User: A lone tryptophan sits among leucines and arginines at a site on my target, a SHOCT domain-containing protein from Gemmatimonadota. What suits a minibinder there?

Target: MSADQQGGSTLKPVTPTRVAEELRSLSSKRSNGELDADEYEHRFSRMIGELRDRRIDGSRAEILSTLTPLLEQGVVTADDWRRLTRQLGLA

Starting binder: PTLAEIIAERVRGLLLVIKELLLVAESAVEKVENGEPTPNEPQPSVEEFKEYIEIARNNMRRLVAVDPAQAPTAAEYDQQFEALLERLKKAYQ

Folding the sequences together gives this model.
């Protein structure tokens, strides 16, 4: 992922829709038993780190508008939501 | 699930979103008021905060559309967001 490139440059930003899709996938794997709680936590934390490095394309408002359905629908818990929004600079 | 159960679940989800958006907004205002912003946590401008409030208002409209009895609750949240906007404007003076 890192050091690819074009001109030695950084990775492309991730779209808000892609972030939402990845969070839904992670949640689904937790719900269907593919991941236990510890595995989920490790992947969630690693995903946040990767998103900080790559950044998310769009304004804070655009990103939040795309991600709030995840909280509404229970895809992420309130605690995960607070971590996500704080650590990605969305609040 | 019954229709009533579906409506109750939607109301619960929307209230959760609105409450969490309010907590985030309050935290941002408090950080500006206390002089705590850091380069890694830039706080919103007044214009960005208005956009944020509009996201919350969209969810309040959805809440009332699902359950009109929630209109007083939505109005109370709206007043709290407006109060936060006024606090933010004052904090940036």
């Amino acid at each position: 992922m890192s050091a690819d490139q074009q001109g030695g440059s950084t990775l492309k930003p991730v779209t808000p829709t892609r972030v939402a899709e990845e969070l839904r996938s992670l949640s689904s794997k937790r719900s269907n038993g593919e991941l236990d709680a510890d595995e989920y936590e490790h992947r969630f934390s690693r995903m946040i780190g990767e998103l900080r490095d790559r950044r998310i394309d769009g304004s804070r408002a655009e990103i939040l508008s795309t991600l709030t359905p995840l909280l509404e629908q229970g895809v992420v818990t309130a605690d995960d939501w607070r971590r996500l929004t704080r650590q990605l600079g969305l609040a | 699930p019954t229709l009533a159960e579906i409506i109750a679940e939607r109301v619960r989800g929307l209230l959760l979103v609105i409450k969490e958006l309010l907590l985030v907004a309050e935290s941002a205002v408090e950080k500006v008021e206390n002089g705590e912003p850091t380069p890694n946590e830039p706080q919103p401008s007044v214009e960005e905060f208005k956009e944020y409030i509009e996201i919350a208002r969209n969810n309040m409209r959805r809440l009332v559309a699902v359950d009109p009895a929630q209109a007083p609750t939505a109005a109370e949240y709206d007043q709290q967001f407006e109060a936060l906007l006024e606090r933010l404007k004052k904090a940036y003076q």

Model: Every structure and binding outcome here comes from computation, with nothing measured. The binder's first helix lies against target T68, L71, E72 and W81, its second meets target A61 and L64, and the connecting loop reaches target R60. Each step mutates the parent sequence, meaning the best binder so far.

User: In helix 1, V17 rests against target T68, L71 and E72. What does V17R do?

Model: It brings a large predicted loss, with no reliable placement of the binder. A long, charged arginine probably cannot fit where the compact valine sits.

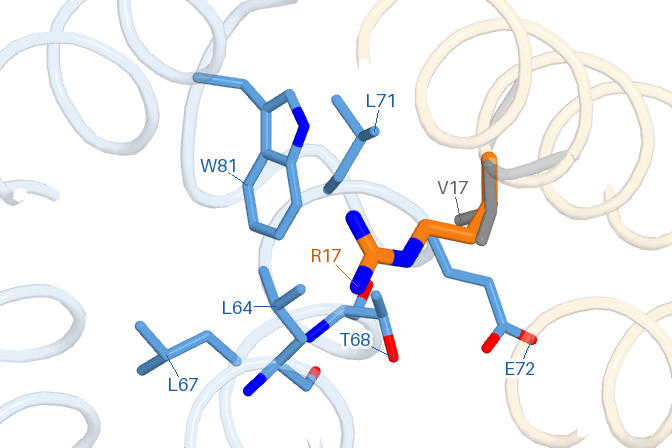
V17R beside target T68, L71, E72 and W81, with the old side chain gray, the new one orange and target residues blue. These views use one predicted model apiece and draw its polar contacts as dashes; the discussion ignores those that don't recur across predictions.

User: What about V17L+L23E+E51F? L23 in helix 1 grazes target R82, and E51 in helix 2 grazes target A61.

Model: This ranks far worse and yields no convincing complex. Leucine may crowd position 17, though either accompanying mutation could be responsible.

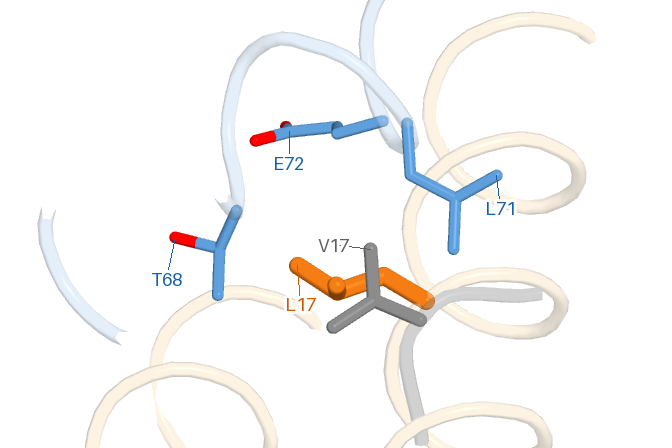
V17L with target T68, L71 and E72.

User: L14 in helix 1 touches target E72, and Y52 in helix 2 covers target L64. How does L14A+Y52D fare?

Model: It is predicted to bind much more weakly, and its position is uncertain. Both mutations remove packing surface, and aspartate would put a charge beside a nonpolar leucine, so either could hurt.

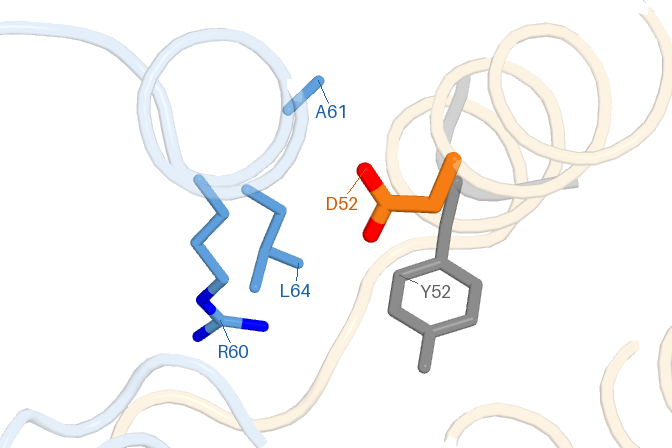
Y52D with target R60, A61 and L64.

User: And V17Y, putting a ring against target T68, L71 and E72?

Model: It underperforms badly in silico. The binder docks differently, with Y17 against target R55, D57 and G58, hydrogen bonding to D57 and the G58 backbone. The ring is probably too large for the original spot.

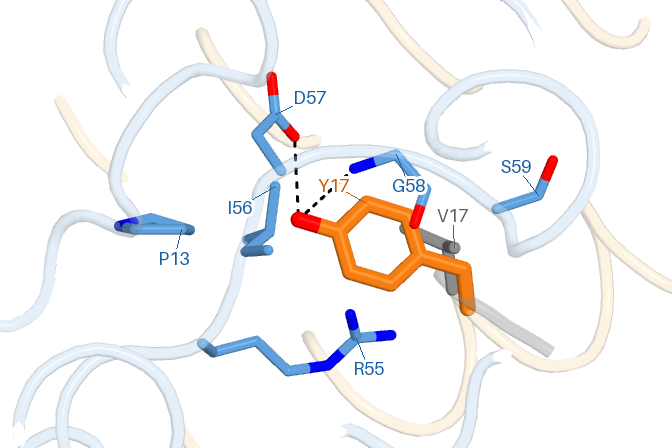
V17Y with target R55, D57 and G58.

User: V24 in helix 1 contacts target A91. What happens with V24A?

Model: It ranks better and becomes the parent sequence. Alanine still touches target A91, so the contacts do not explain the gain.

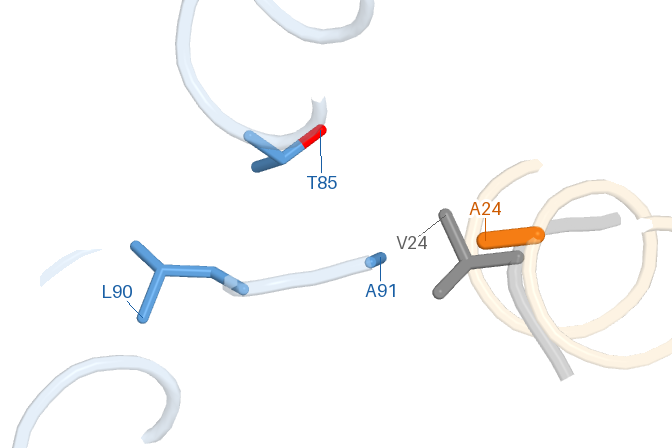
V24A with target T85, L90 and A91.

User: Loop residue E41 only brushes target R86 and G89. What about E41F?

Model: The predicted effect is neutral, so the mutation is not kept. F41 lies against target R60 and G89, and binder E48 gains a salt bridge to R60, while binder E20 loses packing against target R82. These changes may offset each other.

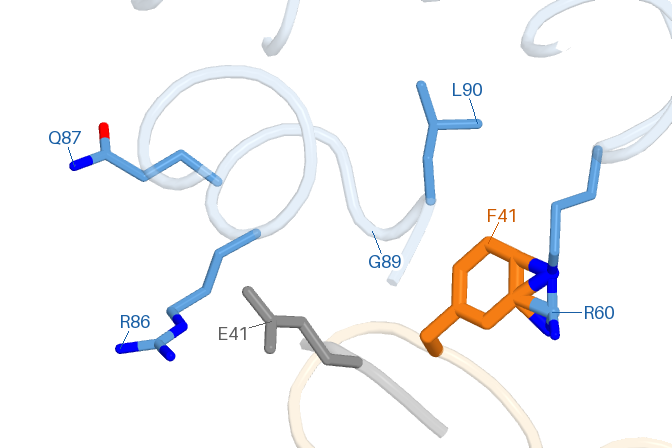
E41F with target R60, R86 and G89.

User: The next step is A24V+Y52I, where A24 touches target A91 and Y52 touches target L64.

Model: It is predicted to bind more tightly and becomes the parent sequence. V24 meets target T85 and A91, while I52 meets target R60 and L64. With valine restored, only Y52I separates this design from the start, so it accounts for the advantage over that sequence. A compact aliphatic group may fit beside target L64 better than tyrosine.

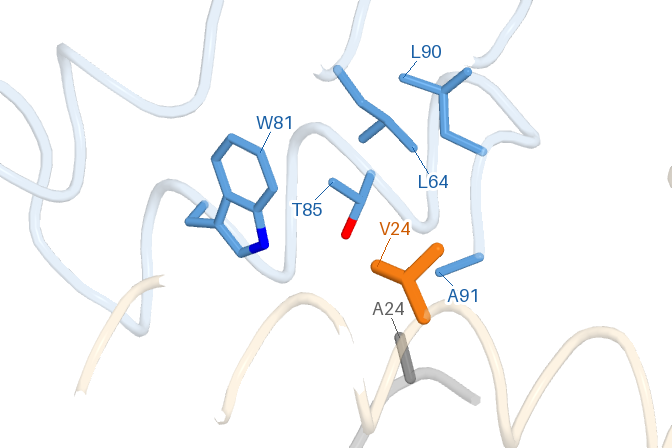
A24V with target L64, W81, T85 and A91.

User: E20 in helix 1 lies against target L71, W81 and R82, forming a salt bridge with R82. V17 retains its original contacts. What does V17H+E20I do?

Model: The predicted effect is strongly negative, with no dependable docking. Histidine may crowd position 17 and isoleucine cannot pair with arginine, but their effects are not separated.

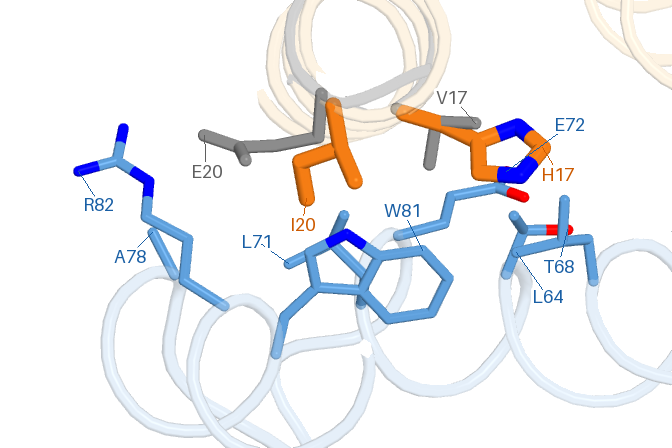
V17H+E20I with target T68, L71, W81 and R82.

User: How about V17N alone, at the valine facing target T68, L71 and E72?

Model: It ranks far worse, and no trustworthy complex emerges. Asparagine is close to valine in size, which suggests that burying a polar amide here is costly.

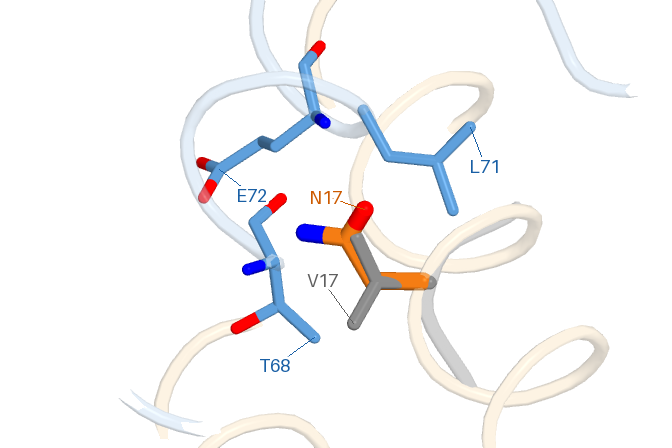
V17N with target T68, L71 and E72.

User: In helix 1, L21 touches target T68 and K31 hydrogen bonds to the target A91 backbone. In helix 2, R62 forms a salt bridge with target E72. What about L21Q+K31L+R62L?

Model: That gives a large predicted loss. The binder shifts, and none of the new side chains holds a lasting contact. Binder R10 now pairs with target E72, and the loop exchanges its backbone bond to target R60 for one to target R52. Losing packing and polar anchors together probably lets it slide.

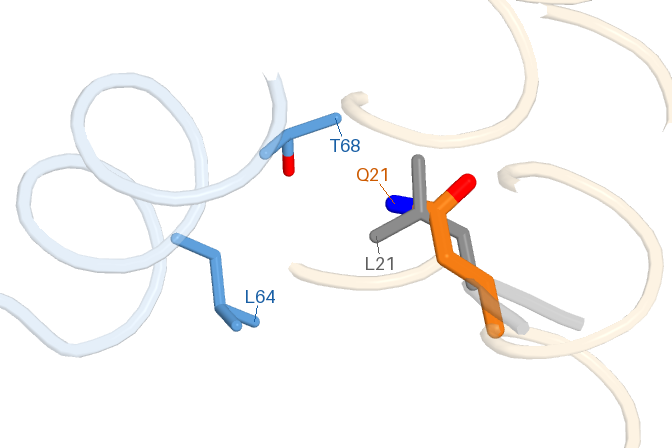
L21Q with target L64 and T68.

User: A28 in helix 1 and E41 in the loop lack stable contacts, while the P42 backbone hydrogen bonds to target R60. How does A28L+E41F+P42A compare?

Model: It outperforms the parent sequence in silico and replaces it. L28 meets target R60 and A91, F41 nestles against target R60, I63, G89 and L90, and A42 keeps the backbone bond. Binder T38 and N40 add hydrogen bonds to target R60 and the target R52 backbone, respectively, and binder P39 reaches target G89.

Removing proline may let the loop settle while the larger nonpolar groups fill gaps. E41F alone is neutral in an earlier parent sequence, so the credit stays with the combination.

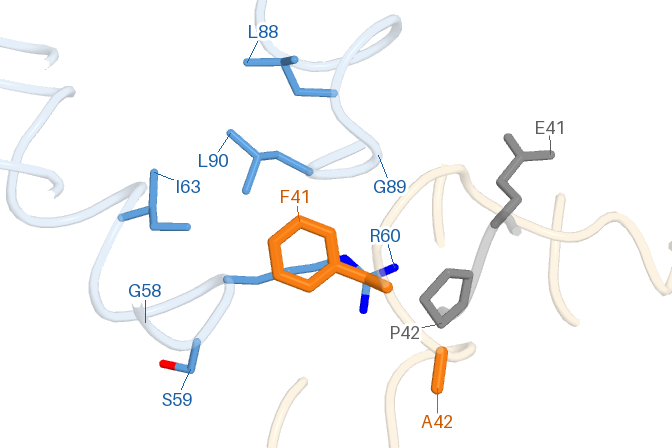
E41F+P42A with target R60, I63, G89 and L90.

User: What about L14I+V17A+Q43V? L14 touches target E72, V17 touches target T68, L71 and E72, and loop residue Q43 skims target R60.

Model: It ranks about level, so the parent sequence stays. I14 keeps its contact, while A17 and V43 only brush their neighbors. In this background, position 17 appears to tolerate a smaller nonpolar residue.

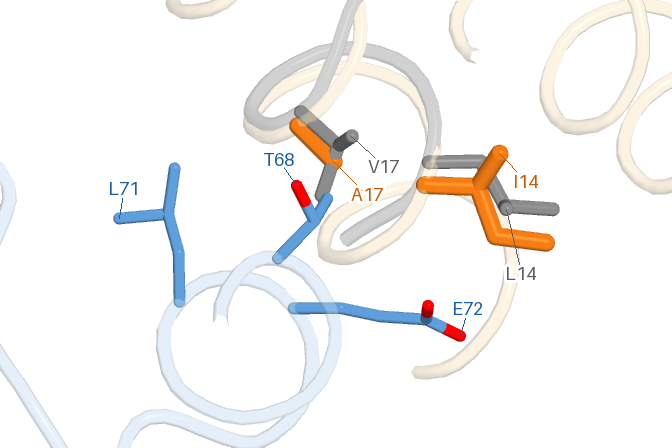
L14I+V17A with target T68, L71 and E72.

User: K31 bonds to the target A91 backbone, and loop residue P44 grazes target R60. What does K31F+P44W do?

Model: It is predicted to bind more weakly. F31 rests on target A91 and W44 on target R60, but the lysine's hydrogen bond disappears. Binder L28 also loses target A91, and binder N40 loses its bond to target R52. The added rings seem not to repay those losses.

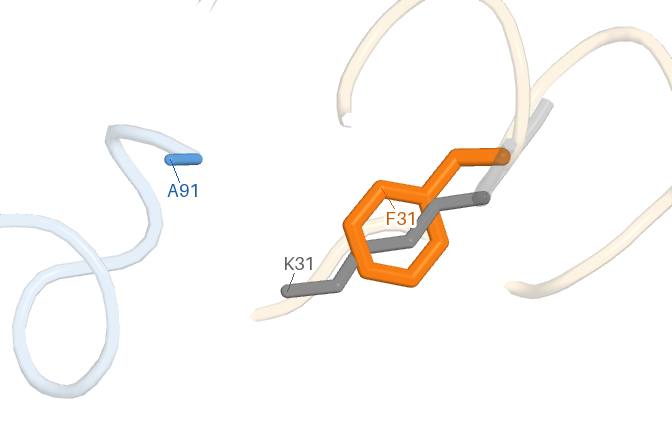
K31F with target A91.

User: And L28F+I55N? L28 contacts target R60 and A91, and I55 in helix 2 contacts target A61 and S65.

Model: It underperforms heavily in silico, leaving the binding arrangement unresolved. Phenylalanine may overfill its space, asparagine may undo nonpolar packing, or both.

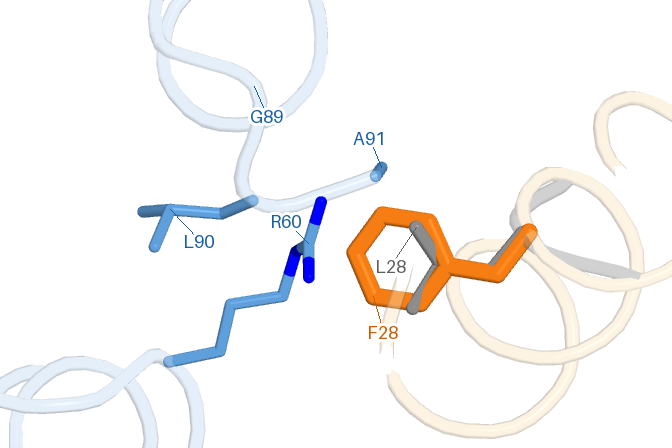
L28F with target R60, G89, L90 and A91.

User: How does P44I fare, given the proline's faint contact with target R60?

Model: Predicted binding is essentially unchanged, and the mutation is not kept. I44 leans on target R60, and binder L28 and P39 reach target L90 and L88, respectively, but binder I52 loses R60. Packing seems merely redistributed.

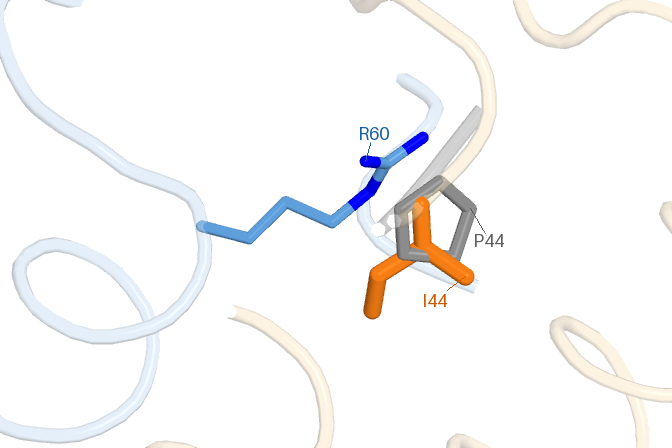
P44I with target R60.

User: V24 sits against target T85 and A91. What about V24L?

Model: It ranks about the same, leaving the parent sequence in place. Leucine also reaches target L64 and L90, while binder N40 loses its bond to target R52. There appears to be room here, but little reward for filling it.

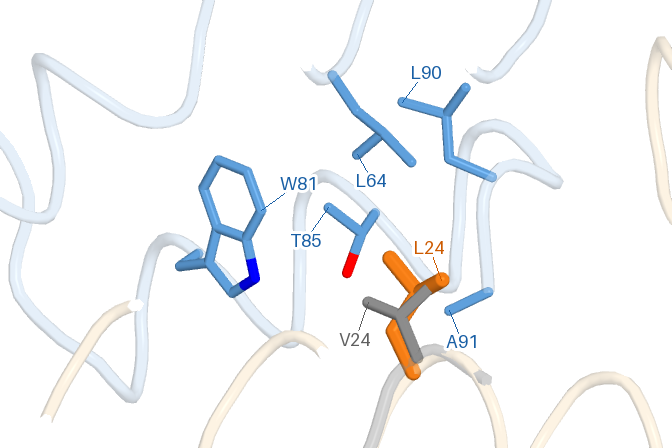
V24L with target L64, T85, L90 and A91.

User: What does E20Q do, at the glutamate that touches target L71 and W81 and pairs with target R82?

Model: The predicted effect is neutral, so glutamate stays. Glutamine keeps the L71 and W81 contacts and hydrogen bonds to R82. Shape and a polar tip may matter more than charge.

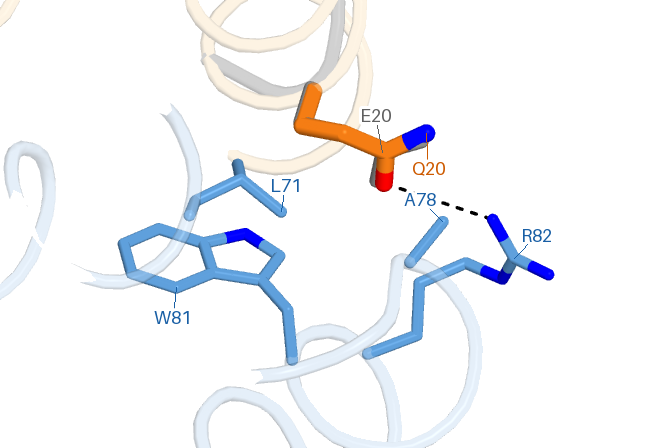
E20Q with target L71, W81 and R82.

User: And V24I+Q43P, with V24 against target T85 and A91, and Q43 brushing target R60?

Model: It performs comparably in silico and is not carried forward. I24 adds target L64 and W81, binder I55 also reaches L64, and P43 stays marginal. Extra contact around position 24 again seems to offer little.

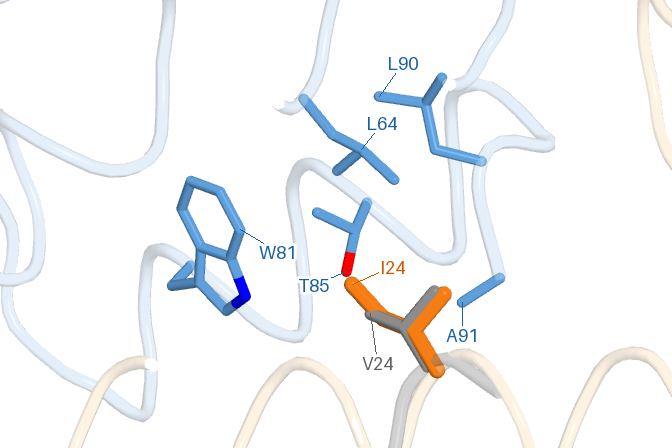
V24I with target L64, W81, T85 and A91.

User: Which design ranks best overall?

Model: The one carrying A28L+E41F+P42A+Y52I, which has a confidently modelled interface and is predicted to bind far more tightly than the start.

Final binder: PTLAEIIAERVRGLLLVIKELLLVAESLVEKVENGEPTPNFAQPSVEEFKEIIEIARNNMRRLVAVDPAQAPTAAEYDQQFEALLERLKKAYQ

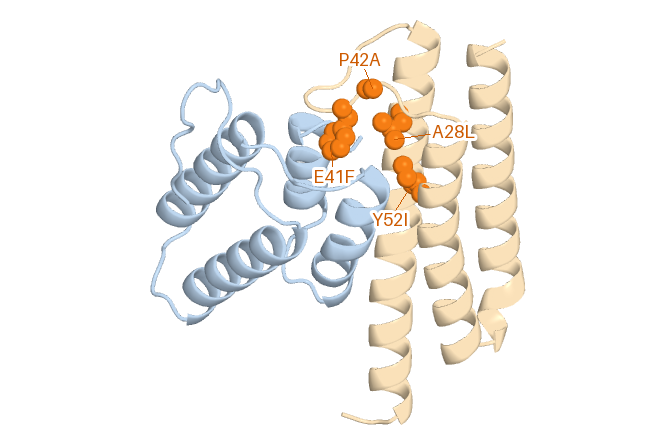
The final complex, with the target pale blue, the binder pale orange and side chains differing from the start as orange spheres.

User: What does this target want from a binder?

Model: The predictions favor a small nonpolar residue at binder position 17, facing target T68, L71 and E72. Position 20 takes glutamate or glutamine beside target W81 and R82, and position 24 accepts several aliphatic sizes. Isoleucine is preferred to tyrosine at 52, beside target L64. Around target R60 and the target's C-terminal tail, binder L28, F41 and A42 are favored as a set.

They also favor retaining binder L21 and I55 for packing and K31 and R62 for polar contacts, though that evidence comes only from combined mutations. Bulky or polar residues at 17 are the clearest thing to avoid. Aspartate at 52 and aromatic rings at 28, 31 or 44 deserve caution, since each appears in a combination predicted to bind more weakly.